The target is a MIP18 family-like domain-containing protein from Burkholderiales: MEPELIAALEARIREALHSVQDPEMGENIVDLGLLEGILIDDQGVQVTLIPTSATCPMADVILDDAQAAVEAVCPAGTSVEIDMDWEQVWSPDRLAPALRERFGW

The starting design is a 90-residue minibinder: SDNDDEEIDEIIKKILEYGEELAKDGDPDAEKFYKNLKELLEMLKKASGGAARFILQLLKAIVERQYRKDGKEPSRRIYELILELMRKYQ

This is the structural model for those sequences.
Amino acid sequence: MEPELIAALEARIREALHSVQDPEMGENIVDLGLLEGILIDDQGVQVTLIPTSATCPMADVILDDAQAAVEAVCPAGTSVEIDMDWEQVWSPDRLAPALRERFGW
Amino acid sequence: SDNDDEEIDEIIKKILEYGEELAKDGDPDAEKFYKNLKELLEMLKKASGGAARFILQLLKAIVERQYRKDGKEPSRRIYELILELMRKYQ
Repeated sequence: MEPELIAALEARIREALHSVQDPEMGENIVDLGLLEGILIDDQGVQVTLIPTSATCPMADVILDDAQAAVEAVCPAGTSVEIDMDWEQVWSPDRLAPALRERFGW
Repeated sequence: SDNDDEEIDEIIKKILEYGEELAKDGDPDAEKFYKNLKELLEMLKKASGGAARFILQLLKAIVERQYRKDGKEPSRRIYELILELMRKYQ
């Protein structure tokens, strides 16, 4: 896939992930800083999310919603895998600027 | 339980008393800290499960930063009380 097409798909995936909310916080997962990365290669699309320290029982809901959102913007037949990186530690520095201002970080 | 709720309310009351003590001299930084502390504690009282633990993690970070900046006894006591709240929410 050409680099420009990869960059365009990554941007669409990132925008799609803004539609995925944490059902308890009512904020989207990108603004909450849960998106670690998006990898697009010849094997497909891999999205890595970061759990919060609370490791909410909503993790399965968030993974399912993220899977559906990313699949909806990918070409048909694209392999999409959403994973949690349980080794990564979340911090308030990951919050979007508006949320940092609202929470006082 | 009703006993746990009373203990949580007592801890929150103490946190707010120390926050008010920090802010009483009109320091804008302490006043902003106190305002944010109040808002996050109100969110905590309405939250459950993962949201409550997430808010407590945020409170811990914010209070730790405040104490590192001011080195004051009320900030240290707030930090200890936040740790006590986190144990209640386990």

The binder meets the target through helices 2 and 3. Helix 3 runs from the target's Glu24, across a largely hydrophobic surface including Met25, Trp90 and Pro92, to Trp105, while helix 2 lies against target Phe103 and Gly104. All structures and outcomes described here come from computation, and none has been measured experimentally.

## Mutant 1: R65P

R65P is a poorer predicted binder than the starting design and is dropped. Binder Arg65, in helix 3, hydrogen-bonds to the backbone of target Gly104 and rests against Trp105. The mutant cannot be placed reliably on the target. Proline cannot donate that hydrogen bond and probably distorts the helix too.

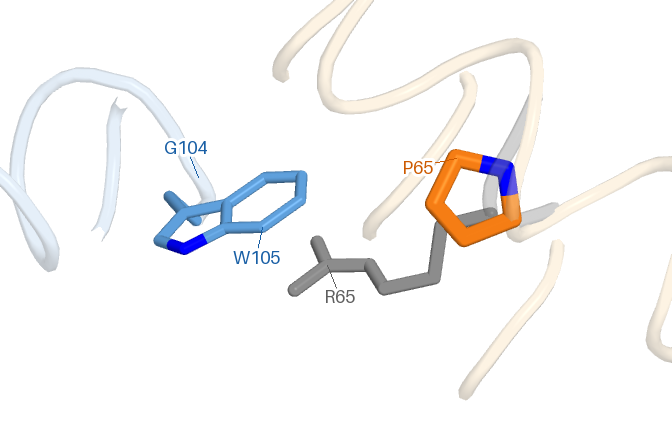
R65P laid onto the earlier pose, with the old side chain gray, the new one orange, and target Gly104 and Trp105 blue. Dashes in these pictures mark polar contacts in a single prediction; a bond that most other predictions lack is treated as absent in the text.

## Mutant 2: E39L

E39L gives a far poorer predicted binder and is discarded. Binder Glu39, in helix 2, only grazes target Arg102, yet with leucine no dependable complex emerges. Lost charge attraction may contribute, but so slight a contact does not explain the size of the effect.

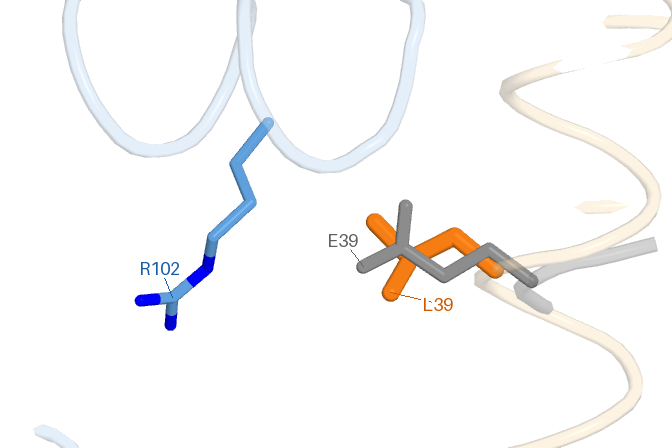
E39L beside target Arg102.

## Mutant 3: F54Y

With F54Y, the design is a much poorer predicted binder, so phenylalanine stays. Binder Phe54, in helix 3, sits among target Met25, Leu32, Thr52 and Trp90. Tyrosine leaves the binding mode uncertain, suggesting that this mostly nonpolar pocket lacks room or a partner for the added hydroxyl.

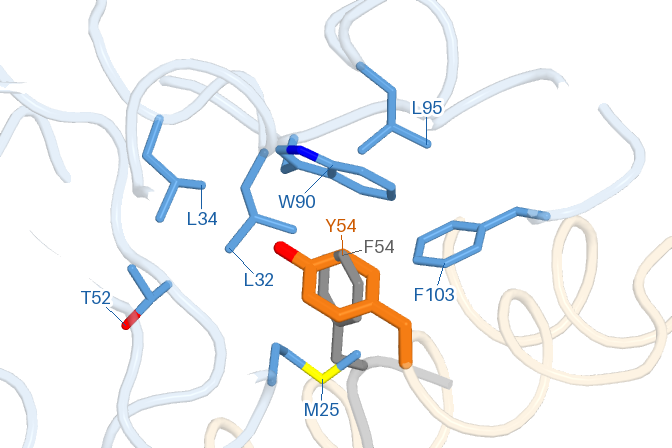
F54Y among target Met25, Leu32, Thr52 and Trp90.

## Mutant 4: L58Y

L58Y is a far poorer predicted binder and is not kept. Binder Leu58, one turn along from Phe54, contacts target Pro92 and Phe103, whereas the mutant finds no convincing fit. A large ring with a polar tip is probably hard to accommodate between them.

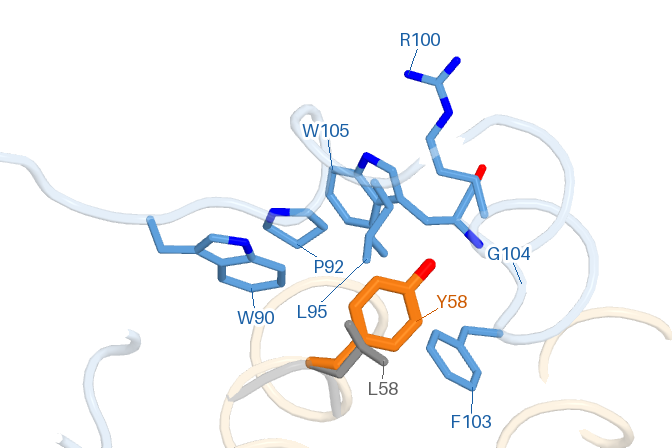
L58Y laid onto the earlier pose, near target Trp90, Pro92, Leu95 and Phe103.

## Mutant 5: R53I

R53I leaves predicted binding about the same, and the starting design remains the best design so far. Binder Arg53, in helix 3, brushes target Pro57, while isoleucine rests on target Ser53. Elsewhere, binder Asn36 and Arg65 gain hydrogen bonds to the backbones of target Arg102 and Trp105, respectively, and binder Ile62 reaches target Phe103, all without net benefit.

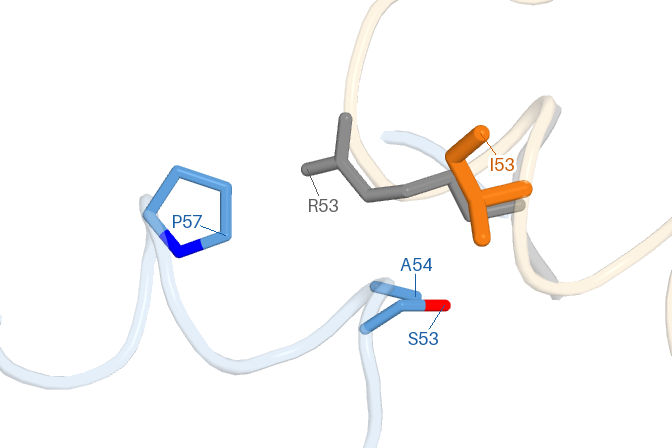
R53I near target Ser53, Ala54 and Pro57.

## Mutant 6: E31I+R68K

E31I+R68K is a comparable predicted binder, and neither edit is retained. Binder positions 31 (helix 2) and 68 (helix 3) make no lasting target contact before or after, which fits the outcome. Hydrogen bonds appear from binder Ser48 to target Glu24 and from binder Arg53 to the backbone of target Thr55, but bring no evident advantage.

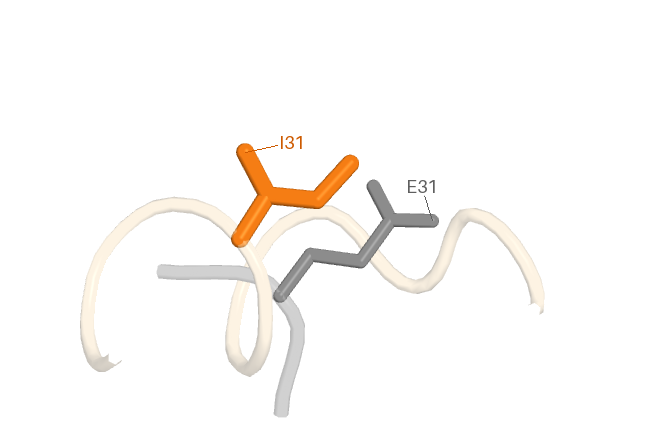
E31I, with no target residue close enough to draw.

## Mutant 7: G49I+K88I

G49I+K88I is a better predicted binder and becomes the best design so far. Binder residue 49, at the start of helix 3, only skims target Glu24 as either glycine or isoleucine, and residue 88, in helix 4, has no steady contact in either form. Binder Ser48 gains a hydrogen bond to target Glu24, but that also arose in mutant 6 without benefit. Replacing glycine may steady the helix, although neither edit can be credited alone.

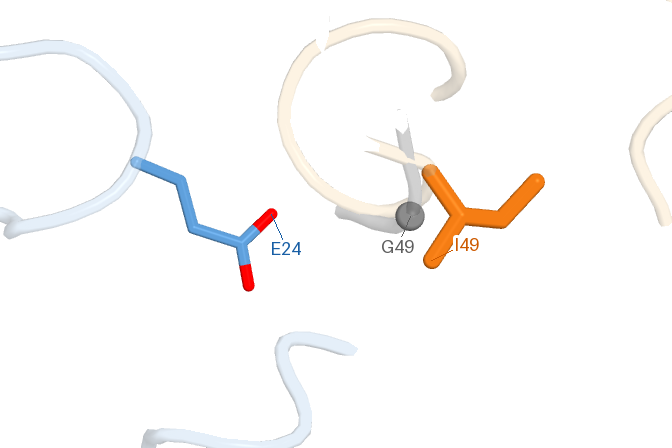
G49I beside target Glu24.

## Mutant 8: I49T+F54N

I49T+F54N yields a far poorer predicted binder than mutant 7 and is set aside. Binder Ile49 hardly reaches target Glu24, whereas Phe54 is surrounded by target Met25, Leu32, Thr52, Ala54 and Trp90. The mutant has no well-defined placement. A small, polar asparagine in that pocket is the likelier cause, though threonine may contribute.

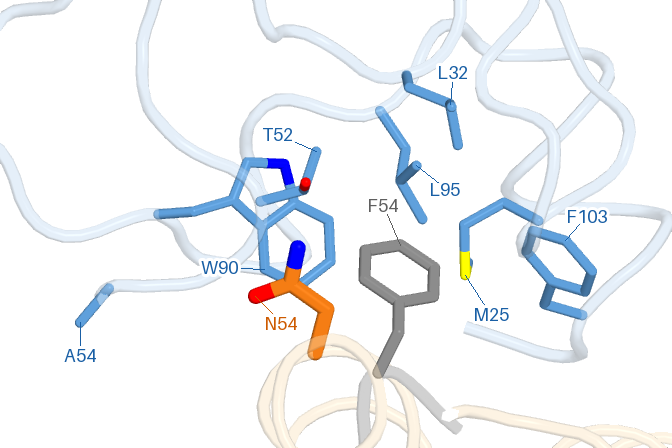
F54N among target Met25, Leu32, Thr52, Ala54 and Trp90.

## Mutant 9: F54M+L58I

F54M+L58I makes a better predicted binder than mutant 7, and both edits are carried forward. Binder Met54 keeps contact with target Met25, Thr52 and Trp90 but gives up Leu32 and Ala54. Binder Ile58 retains target Pro92 and Phe103 and adds Trp90 and Leu95. Flexible methionine and branched isoleucine may together fit this hydrophobic surface more closely; their separate effects are unknown.

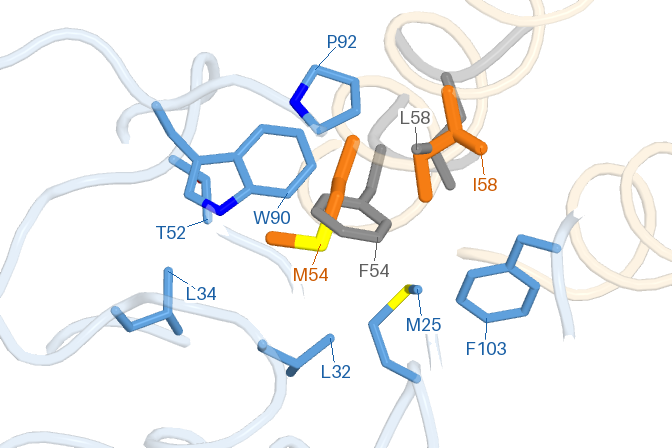
F54M+L58I against target Met25, Thr52, Trp90, Pro92 and Phe103.

## Mutant 10: R53F

Adding R53F produces a better predicted binder, now the best design so far. Binder Arg53 only lightly touches target Ser53 and Thr55, whereas phenylalanine lies against target Ser53 and Cys56. Binder Met43 also reaches target Met25, and binder Ser48 gains a backbone hydrogen bond to target Glu24. A flat ring may cover this target loop better than arginine, or than the isoleucine tried in an earlier background.

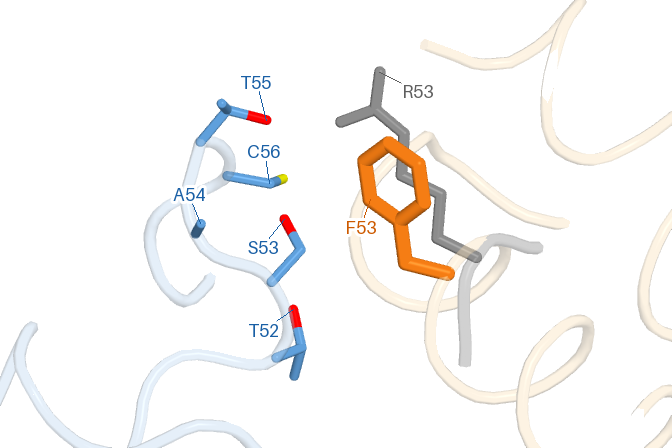
R53F along the target loop from Thr52 to Cys56.

## Mutant 11: I49F

Predicted binding is essentially unchanged by I49F, so isoleucine stays. Binder Ile49 now leans on target Cys56, and phenylalanine does the same. The larger side chain finds no further partner, which probably explains why it adds nothing.

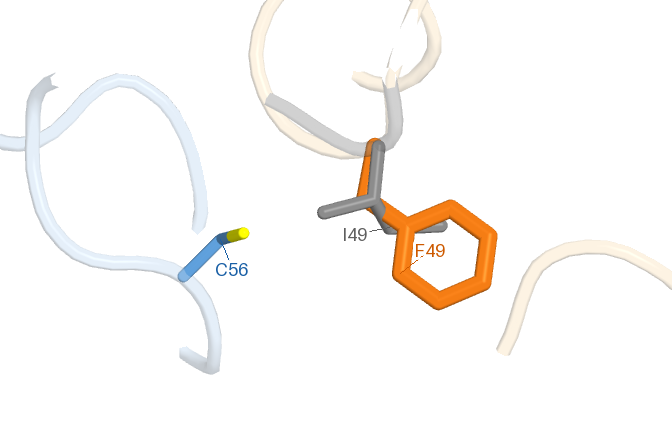
I49F beside target Cys56.

## Mutant 12: I49W+I58F

I49W+I58F is a much poorer predicted binder than mutant 10 and is rejected. Beforehand, binder Ile49 contacts target Cys56, and binder Ile58 nestles among target Trp90, Pro92, Leu95 and Phe103; afterwards, the complex cannot be modelled with confidence. Crowding by a ring at position 58 would agree with L58Y, but the bulky tryptophan may also be responsible.

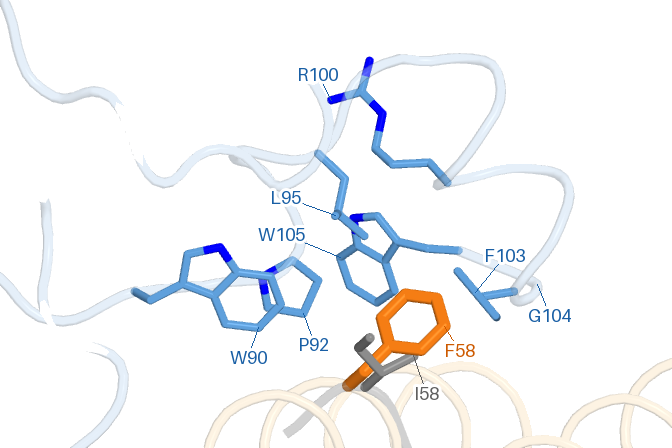
I58F among target Trp90, Pro92, Leu95 and Phe103.

## Mutant 13: N36V+R65L

With N36V+R65L, the result is a poorer predicted binder, and both edits are dropped. Binder residue 36, in helix 2, contacts target Phe103 either way. Binder Leu65 loses arginine's hydrogen bond to the target Gly104 backbone and scarcely reaches Trp105. Binder Met43 and Ile62 also lose target Phe103 and Trp105, respectively. These losses apparently outweigh a new hydrogen bond from binder Lys32 to the target Glu101 backbone and a contact between binder Ala61 and target Pro92. As with R65P, removing arginine is a plausible cause, though it is not isolated here.

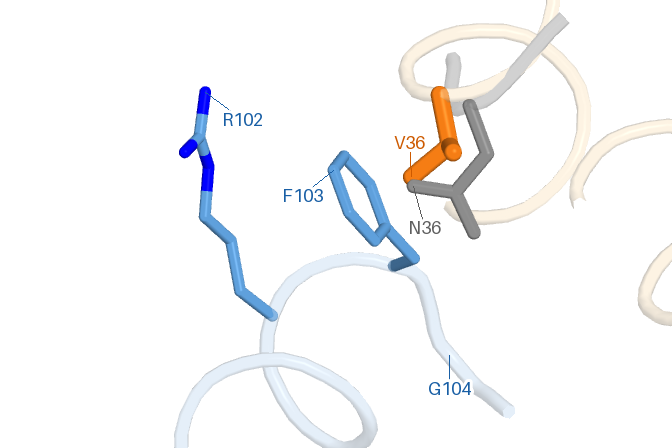
N36V near target Arg102, Phe103 and Gly104.

## Mutant 14: A47N+I55V

A47N+I55V is about level with mutant 10 as a predicted binder and is not adopted. In the binder loop before helix 3, Asn47 meets target Glu24 more fully than alanine does. Within the helix, Val55 preserves isoleucine's contact with target Met25. Both edits appear tolerated, unless their effects cancel.

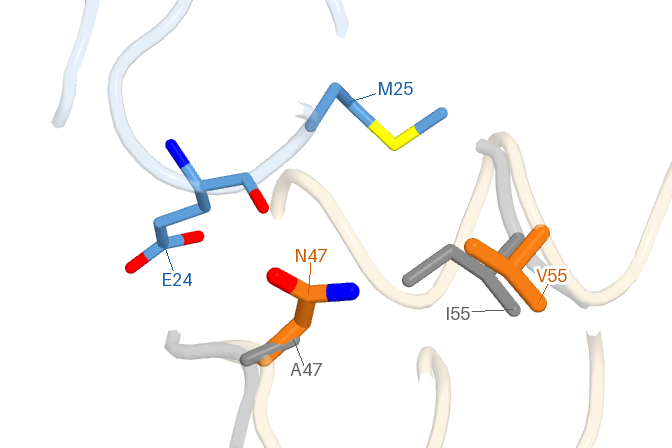
A47N+I55V beside target Glu24 and Met25.

## Mutant 15: N36E+I58T

N36E+I58T results in a far poorer predicted binder and is discarded. Binder Asn36 touches target Phe103, and binder Ile58 contacts target Trp90, Pro92, Leu95 and Phe103, but the mutant settles into no reliable arrangement. Both a charge and a hydroxyl are introduced against nonpolar surface, and either could be costly to bury.

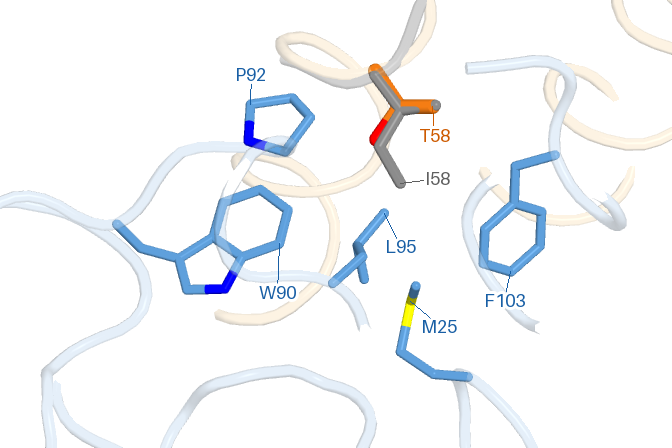
I58T laid onto the earlier pose, among target Met25, Trp90, Pro92, Leu95 and Phe103.

## Mutant 16: F53Y

F53Y makes little difference to predicted binding, and phenylalanine is kept. The binder's ring exchanges target Ser53 and Cys56 for Thr52, while binder Lys32 gains a salt bridge with target Glu101. This loop seems to accept either aromatic side chain, unlike the pocket around binder position 54.

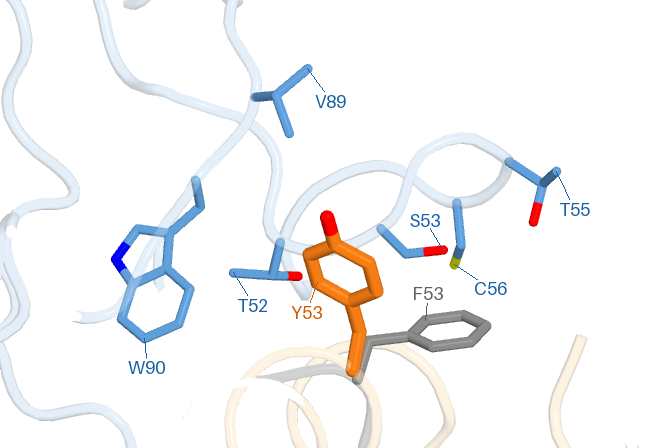
F53Y near target Thr52, Ser53, Cys56 and Trp90.

## The final design

The best design overall is mutant 10, a far better predicted binder than the starting design. It carries G49I+R53F+F54M+L58I+K88I.

Its sequence is: SDNDDEEIDEIIKKILEYGEELAKDGDPDAEKFYKNLKELLEMLKKASIGAAFMILQILKAIVERQYRKDGKEPSRRIYELILELMRIYQ

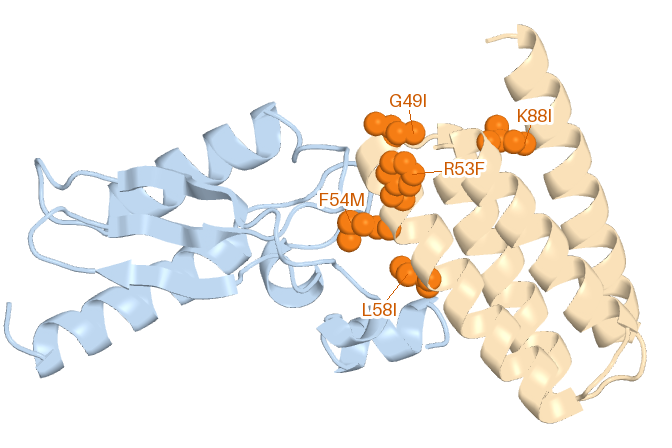
The final complex, with the target pale blue, the binder pale orange, and side chains that differ from the start as orange spheres.

## What the target favors

The predictions favor a nonpolar center on binder helix 3: methionine at 54 against target Met25, Thr52 and Trp90, paired with isoleucine at 58 against target Trp90, Pro92, Leu95 and Phe103. Beside it, they prefer an aromatic ring at binder position 53, on the target's Thr52 to Cys56 loop, and accept isoleucine or phenylalanine at 49. From helix 2, binder Leu40 and Met43 help cover target Phe103.

Polar contacts border this center. The predictions favor keeping binder Arg65, which engages target Gly104 and Trp105, and binder Glu39, which forms a salt bridge with target Arg102 in the final complex. Binder Ser48 hydrogen-bonds to target Glu24, though no edit tests its importance.

The clearest choices to avoid in the binder are tyrosine at 54 or 58, leucine at 39 and proline at 65. Paired edits also argue, less directly, against small polar side chains at 54 or 58, phenylalanine at 58 and leucine at 65.